Client: The target is the proteinase inhibitor I42 chagasin domain-containing protein from Streptomyces, and the binder is a nanobody. Each chain is numbered sequentially.
Target sequence: MGGSVGEVRVSARDSLVRVRAGDDVVVELPENPSTGYRWEITGIEGLDVTGDDHTPAPPGPAGAELVGAGGTRVLRLRAEKAGEGRLELAYRRPWEAEGENEGEYALRVTVV
Starting design: QVQLQESGGGLVQAGGSLRLSCAASGNIFSINTMGWYRQAPGKERELVASISLTGRTNYADSVKGRFTISRDNAKNTVYLQMNSLKPEDTAVYYCAAGESGAFFFPHLGEEDFDYWGQGTQVTVSS

Backbone model:
């Protein structure tokens, strides 16, 4: 497997991750775009955004709705240089000029 | 492996002020939201105030306009300035910190906080 870039996946529960320089960090967070709420980047340092996607929720077994419906926001970040990285997001409606965030996400990344 | 150290509690007359401090130490890079809870004798523990990494604050209705939470990220310390104190503010005040990456407001509960201090007594005499 030589030559492959490492990939570390994190979710809502993860607030700290350690990676090597050159690795990707893949942040997966719940997001339901039909409500108008989106995760917006409010702070970023030491990381470069390389991808930004949304994956809809799969249908439930036998067509039944399941708890946890809604999609997943997938942010891909590259940690190029050793040091400390930071990502901060707010879960809010983009058209609101300034409003109360329904949620926040903060990730600290140690790049070795 | 986060330790929380409270200070600043004590006895004060009604109408007076106190400032509580809570210093976090240990594996502090995982800490996101910090806050203060209080518990009066015979009552359930209740959220007093919280502050996120980005500085967003939330207050119990009973303390709005009188208490101010603030955070010094360089010292990993959270403060609670308590003004215009009333006898009903008498309680043990606990510092709390949560390490989850995501927090959803306004639905914070005790289960969102992973670390708790030992508490500091605040007594307000009439």
């Amino acid at each position: 497997m030589g030559g492959s870039v490492g990939e570390v996946r994190v979710s809502a529960r993860d607030s700290l991750v350690r990676v090597r320089a050159g690795d990707d960090v893949v942040v997966e967070l719940p997001e339901n775009p039909s409500t108008g709420y989106r995760w917006e980047i409010t702070g970023i340092e030491g990381l470069d955004v390389t991808g930004d996607d949304h994956t809809p929720a799969p249908p439930g077994p036998a067509g039944a709705e399941l708890v946890g419906a809604g999609g997943t926001r997938v942010l891909r970040l590259r940690a190029e240089k050793a040091g400390e990285g930071r990502l901060e997001l707010a879960y809010r409606r983009p058209w609101e000029a300034e409003g109360e965030n329904e949620g926040e996400y903060a990730l600290r990344v140690t790049v070795v | 492996q986060v330790q929380l150290q409270e200070s600043g509690g004590g006895l004060v007359q009604a109408g007076g002020s106190l400032r509580l401090s809570c210093a976090a130490s240990g594996n502090i890079f995982s800490i996101n939201t910090m806050g203060w809870y209080r518990q009066a004798p015979g009552k359930e523990r209740e959220l007093v105030a919280s502050i996120s990494l980005t500085g967003r604050t939330n207050y119990a209705d009973s303390v709005k306009g009188r208490f101010t939470i603030s955070r010094d990220n360089a010292k990993n310390t959270v403060y609670l300035q308590m003004n215009s104190l009333k006898p009903e503010d008498t309680a043990v005040y606990y510092c709390a910190a949560g390490e989850s990456g995501a927090f959803f407001f306004p639905h914070l509960g005790e289960e969102d906080f992973d670390y708790w201090g030992q508490g500091t007594q605040v007594t307000v005499s009439s």
All structures and binding effects discussed here are computed predictions, not laboratory measurements. The first design carries three substitutions: N32->Y in CDR1, and L53->E and R56->F in CDR2. How does it fare?

Consultant: Predicted affinity is far lower, so the starting sequence remains the working design. There, R56 hydrogen-bonds through its side chain to the backbone of the target's N101 and packs against that residue, while N32 and L53 only graze the strand around A106. The model finds no dependable placement for the new side chains. One inference is that phenylalanine, being nonpolar, cannot replace arginine's hydrogen bond, but the three changes are not separated.

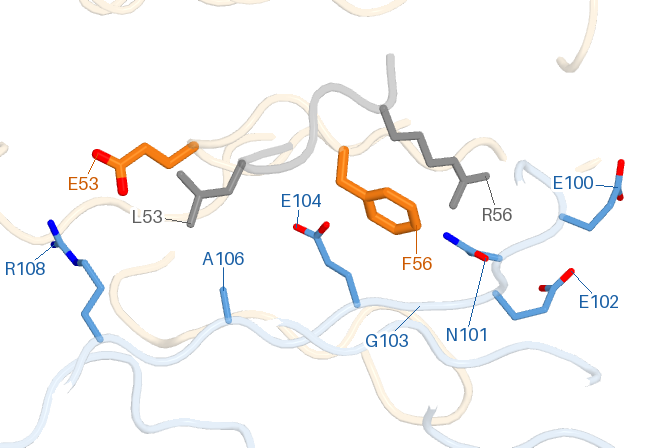
R56->F and L53->E near target residues N101, E104 and R108, with the old side chains gray, the new ones orange and the target's residues blue. The close-ups each come from a single predicted structure, whose polar contacts are dashed; the text follows the consensus of the predictions, so the two can differ.

Client: What about N32->Y together with A102->I, in CDR3?

Consultant: Computed binding goes down, and neither substitution is kept. A102 is a small residue sitting close to the target: its backbone pairs with the backbone of A12, and its side chain rests on A12 and Y105. With isoleucine the pose is no longer reliable. The extra bulk may not fit in so close a contact, though that is an inference, and N32->Y changes at the same time.

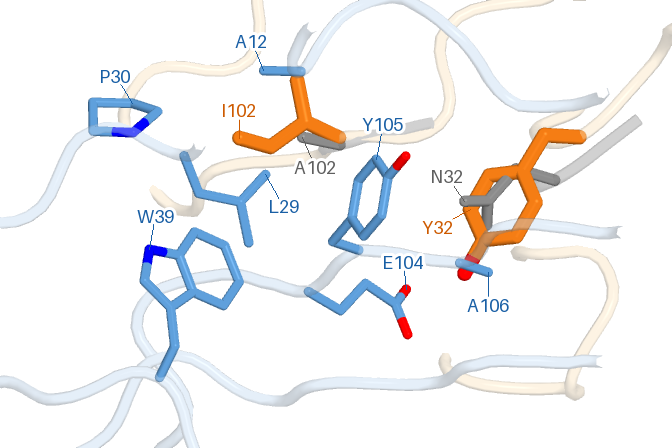
A102->I and N32->Y, with target residues A12, Y105 and A106 among those drawn.

Client: The next design stays in CDR3, with F105->L and E111->S.

Consultant: This one also has lower predicted affinity, so the working design is unchanged. F105 lies over the target's G103 and E104 while its backbone pairs with that of E102. E111 has no steady contact to lose. Leucine is smaller than phenylalanine and not aromatic, so it may cover this stretch less well, but the modelled pose is too uncertain to show it.

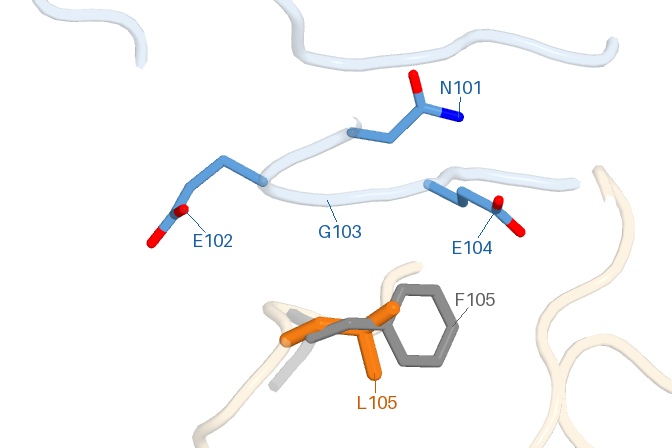
F105->L beside target residues N101, E102, G103 and E104.

Client: Two more CDR3 substitutions: F103->V and P106->K.

Consultant: Computed binding goes up, and both substitutions are carried forward. V103 keeps the backbone hydrogen bond to the target's E104 that F103 makes, so that link doesn't depend on the side chain. P106 touches nothing steadily, whereas K106 packs against E102 and forms a salt bridge with it. N32 also gains a hydrogen bond to the backbone of A106, and F105 now reaches E102. Lysine's positive charge opposite an acidic residue is a plausible source of the gain, though the pair is tested only together.

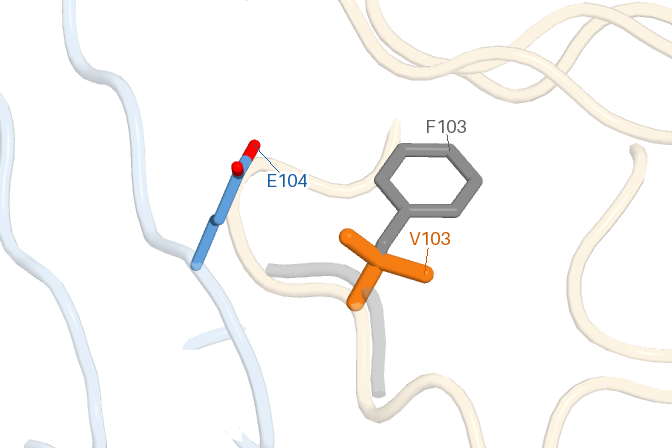
F103->V beside target residue E104.

Client: Starting from that design, F29->Q in CDR1 is combined with V103->I.

Consultant: Predicted affinity is about the same, and the working design keeps F29 and V103. I103 preserves the backbone pairing with E104. Q29 loses the backbone hydrogen bond that F29 makes to the target's R108 and only brushes L16, and N32 loses its bond to A106. The contacts don't explain why these losses cost so little.

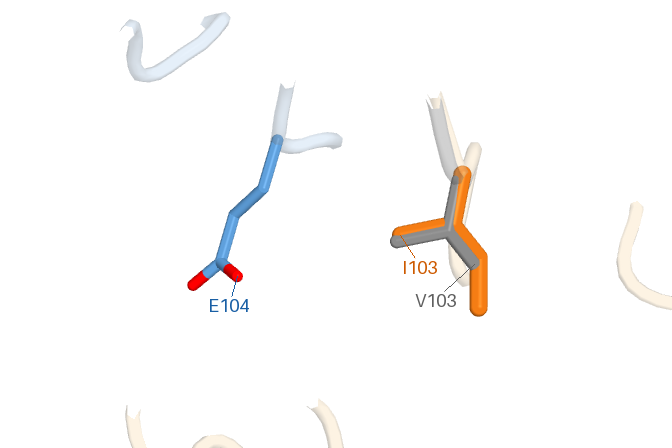
V103->I beside target residue E104.

Client: And if V103->I is paired with N32->Y instead?

Consultant: Computed binding goes down, so N32 and V103 both stay. N32 hydrogen-bonds to R108 and to the backbone of A106. Y32 gives up those bonds, packs on A106 and bonds to E104 instead. I103 again keeps its backbone pairing. Since V103->I sits in an even result elsewhere, the tyrosine is the likelier cause here, by inference: its new contacts may not repay the lost ones.

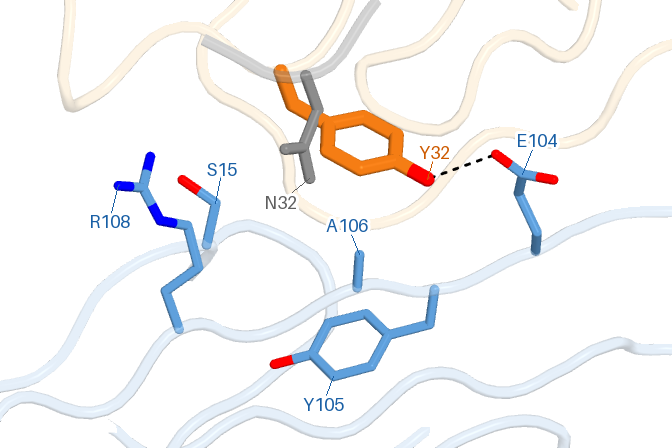
N32->Y near target residues S15, E104, A106 and R108.

Client: The next design has three substitutions: F29->G in CDR1, with E99->W and F104->W in CDR3.

Consultant: Predicted affinity is lower, and none of them is adopted. W104 actually extends the packing of F104 on the target's W39 and Y91 to include P30. Elsewhere contacts disappear: G29 touches nothing steadily, W99 loses the backbone hydrogen bond to S15, and N32 loses its bond to A106. The added aromatic surface evidently doesn't offset the rest, but the contacts can't say which substitution matters most.

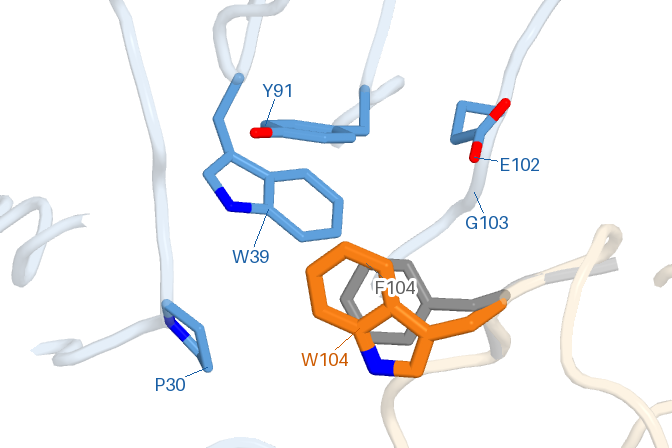
F104->W near target residues P30, W39 and Y91.

Client: Back in CDR2, what do L53->S and R56->Y do?

Consultant: Very little: computed binding is essentially level, and L53 and R56 are retained. In the working design R56 packs on N101 and E104 and forms a salt bridge with E104. Y56 keeps the packing but trades the salt bridge for side-chain hydrogen bonds to the backbones of G99 and N101. S53, like L53, makes only light contact. A plausible reading is that tyrosine, large and able to hydrogen-bond, makes up for the lost charge.

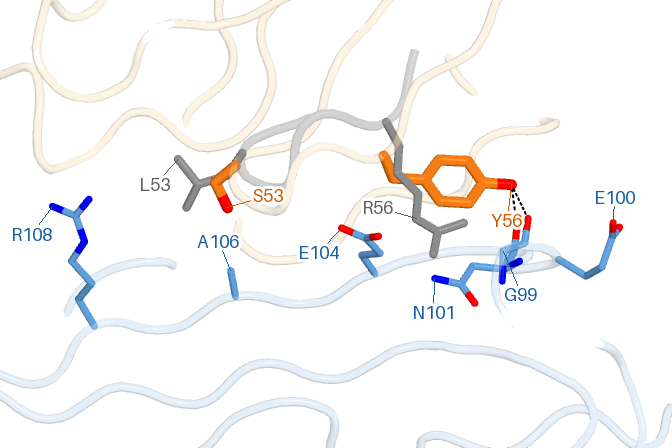
R56->Y and L53->S near target residues N101, E104 and A106.

Client: Now E99->Q with V103->R, both in CDR3.

Consultant: Predicted affinity is far lower, and the working design stands. Both residues reach the target through their backbones, E99 to S15 and V103 to E104. With the substitutions in place, neither has a trustworthy position. The contacts don't explain the size of the drop; on charge alone, arginine beside E104 might look favorable.

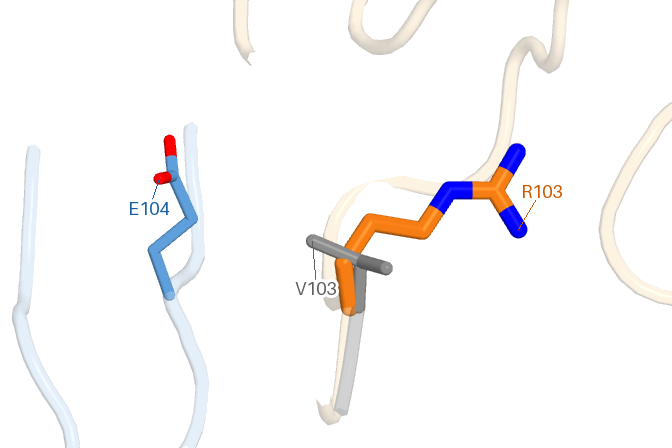
V103->R beside target residue E104.

Client: The following design changes S52->T in CDR2, and G101->R and F104->V in CDR3.

Consultant: Computed binding goes down sharply, and all three are dropped. S52 hydrogen-bonds to E104, and F104 packs on W39 and Y91. G101 pairs backbone to backbone with A12 and A106, with no side chain in the way. The model can't place the replacements with confidence. Arginine's bulk may crowd that close pairing, an inference that leaves the other two substitutions' shares open.

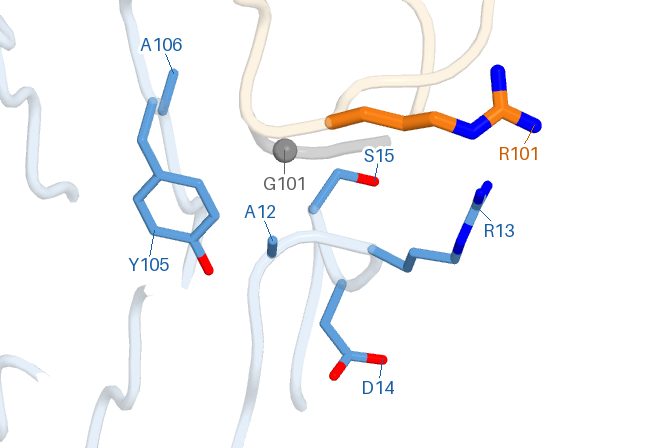
G101->R near target residues A12, S15 and A106.

Client: What happens with I31->L in CDR1 and S100->A in CDR3?

Consultant: Predicted affinity is higher, and both substitutions join the working design. The contact list would hardly suggest it. S100 loses its side-chain hydrogen bond to the backbone of A12, while A100 packs on R13. The backbone hydrogen bonds from position 31 to R108 and from S30 to S15 vanish too. So the contacts leave the gain largely unexplained, and the two substitutions aren't separated.

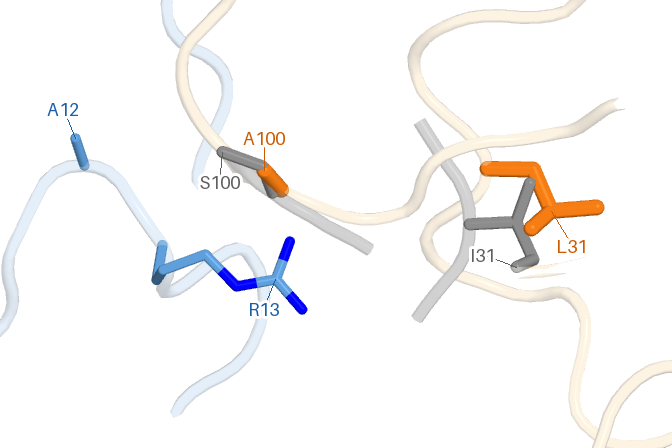
S100->A and I31->L, with target residues A12 and R13 drawn.

Client: On that new basis, the next design has S30->T, G101->S and F104->G.

Consultant: It falls far behind in predicted affinity, so S30, G101 and F104 remain. S30 only grazes S15 at this stage. G101 pairs through its backbone with A12, R13 and A106, and F104 packs on P30, W39 and Y91. No reliable pose emerges for the new residues. Glycine at 104 has no side chain to cover that aromatic patch, a likely but unisolated part of the loss.

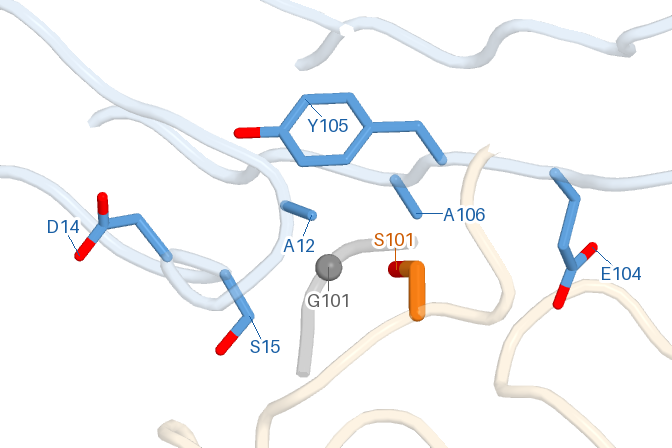
G101->S near target residues A12, S15 and A106.

Client: Two other CDR3 glycines change next: G98->A and G109->N.

Consultant: Computed binding goes down by a large margin, and both glycines stay. Neither position touches the target before or after. The effects appear elsewhere: A100 no longer packs on R13, and D114 loses its salt bridge with R13, although R56 packs on N101. Perhaps side chains at these glycines shift the loop, but that is only an inference.

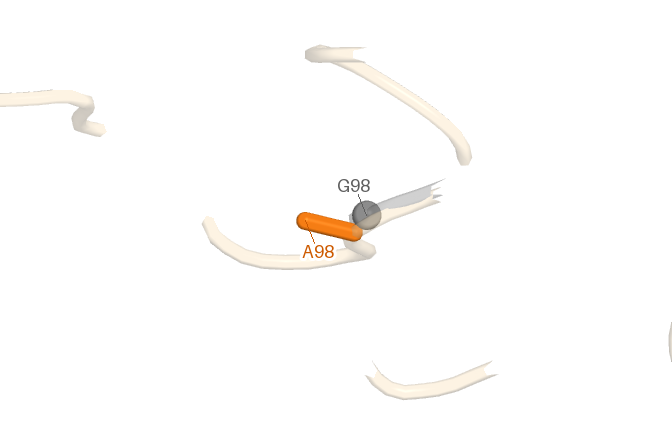
G98->A, with no target residue close enough to be drawn.

Client: How about F105->Y with K106->Q?

Consultant: Predicted affinity is lower, and the working design keeps F105 and K106. Y105 holds all of F105's contacts and adds a hydrogen bond to E104. Q106 still packs on E102 and hydrogen-bonds to it. On paper nothing is lost, except that glutamine lacks lysine's positive charge opposite the acidic E102. That may be the reason, though the tyrosine could also contribute.

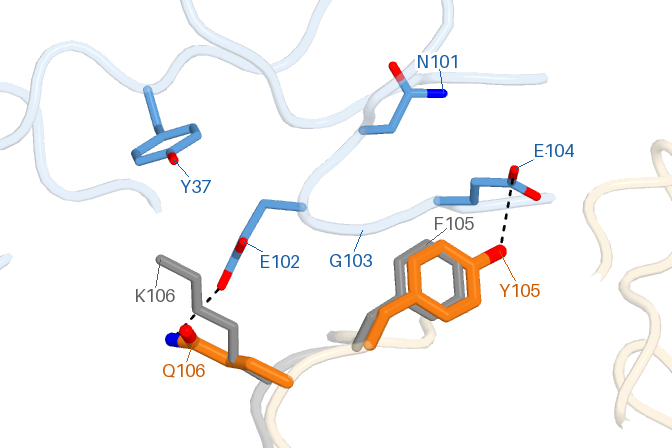
F105->Y and K106->Q near target residues N101, E102 and E104.

Client: Next comes F29->Y in CDR1 with G101->D in CDR3.

Consultant: The predicted loss is large, and neither substitution is kept. F29 merely brushes R108, so there is little contact to lose there. G101 holds the backbone pairing with A12, R13 and A106, and the model has no confident arrangement once aspartate replaces it. As with the earlier substitutions at 101, an added side chain may crowd the site.

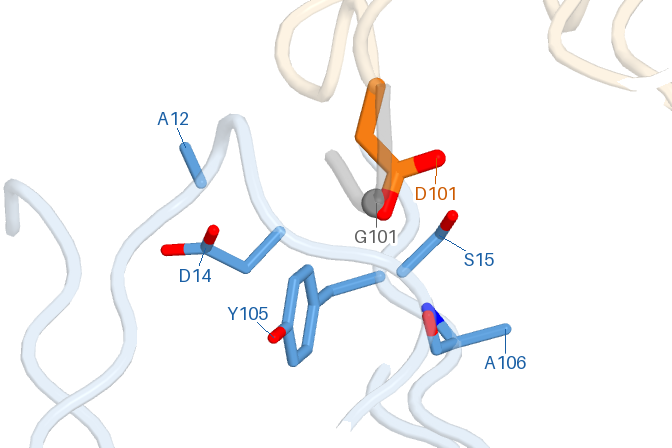
G101->D near target residues A12, D14 and A106.

Client: And T54->E in CDR2 together with F104->L?

Consultant: Computed binding is much lower, and T54 and F104 stay. T54 hydrogen-bonds to E104 and packs on it; E54 moves against E88 instead, placing two negative charges close together. L104 loses the packing on P30 and W39 and barely meets Y91, E102 and G103. S30 regains a backbone hydrogen bond to S15, which isn't enough. The charge clash is a reasonable suspect, but the design doesn't separate it from the leucine.

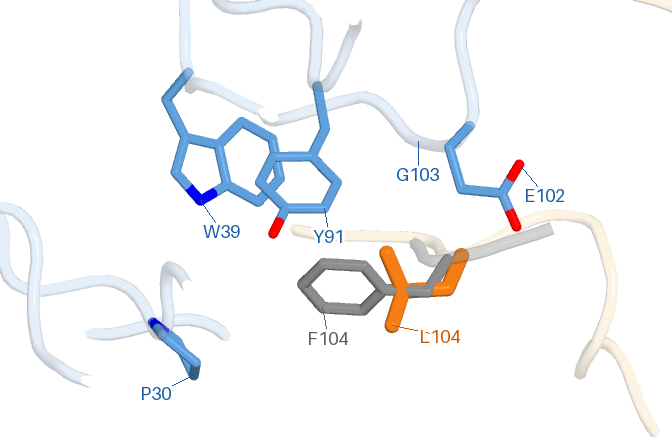
F104->L near target residues P30, W39 and Y91.

Client: The next design puts two large residues side by side: A100->F and G101->F.

Consultant: Predicted affinity drops a long way, and A100 and G101 are kept. A100 packs on R13, and G101 pairs with the backbones of A12, R13 and A106. Neither phenylalanine gets a dependable position. Size is the probable problem where the loop runs so close to the target, though the two can't be told apart.

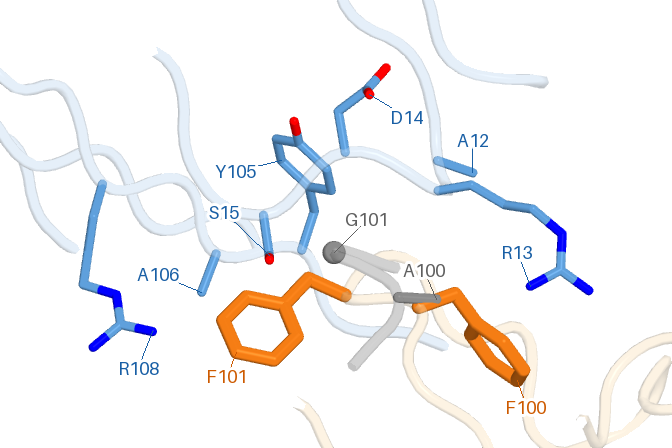
G101->F and A100->F near target residues A12, R13 and A106.

Client: Then N32->Y, L53->S and H107->S, one in each CDR.

Consultant: Computed binding goes up, and all three are carried forward. Their own contacts are slight: Y32 and S107 touch nothing steadily, and S53 grazes A106. The gains lie next door, where S30 hydrogen-bonds to R108 and L31 packs on S15 and R108, while A102 gives up its packing on Y105. The benefit may therefore be indirect. N32->Y accompanies losses in other designs, so its value seems to depend on its surroundings.

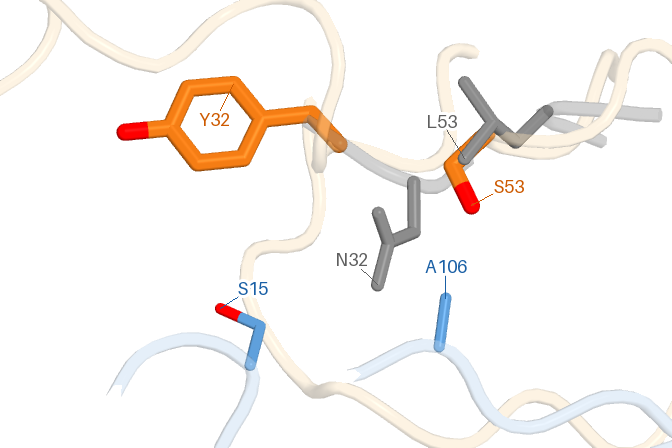
N32->Y and L53->S near target residues S15 and A106.

Client: So which design is the best overall?

Consultant: This one, with predicted affinity far higher than the start. It carries I31->L, N32->Y, L53->S, S100->A, F103->V, P106->K and H107->S.
Final design: QVQLQESGGGLVQAGGSLRLSCAASGNIFSLYTMGWYRQAPGKERELVASISSTGRTNYADSVKGRFTISRDNAKNTVYLQMNSLKPEDTAVYYCAAGEAGAVFFKSLGEEDFDYWGQGTQVTVSS

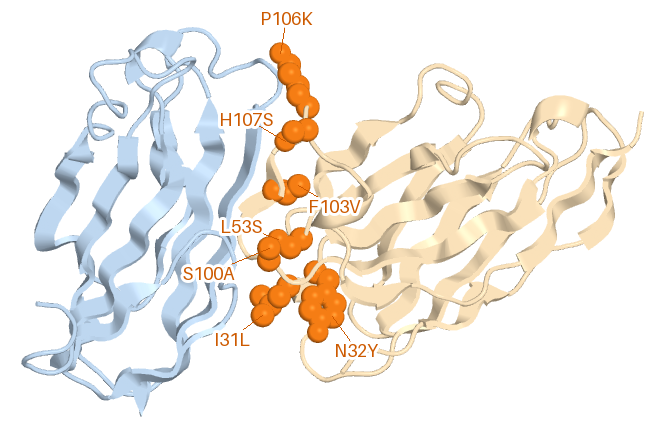
The whole final complex, with the target pale blue, the binder pale orange and the side chains that differ from the start shown as orange spheres.

Client: What does this target want from a binder?

Consultant: The predictions favor a CDR3 that lies close along the target, held largely by backbone hydrogen bonds from E99, G101, A102, V103 and F105. Position 101 should stay glycine: arginine, serine, aspartate and phenylalanine all appear in designs with large losses, though always with other substitutions. Small residues suit 100 and 102. At 103, valine and isoleucine both keep the backbone bond.

F104 should stay aromatic to cover W39 and Y91; valine, glycine and leucine accompany large losses, and tryptophan a smaller one. Phenylalanine is also the best residue tried at 105. Lysine suits 106, facing E102, and D114 can pair with R13.

In CDR2, S52 and T54 offer small polar side chains to E104, and position 56 needs one that can hydrogen-bond near N101: arginine or tyrosine, not phenylalanine. In CDR1, L31 packs on S15, L16 and R108.

What to avoid is added negative charge facing E88, E102 and E104, bulk at 100 to 102, and substitution of G98 or G109, even though those two touch nothing. Most of these lessons come from combined substitutions, so they are guides rather than proofs.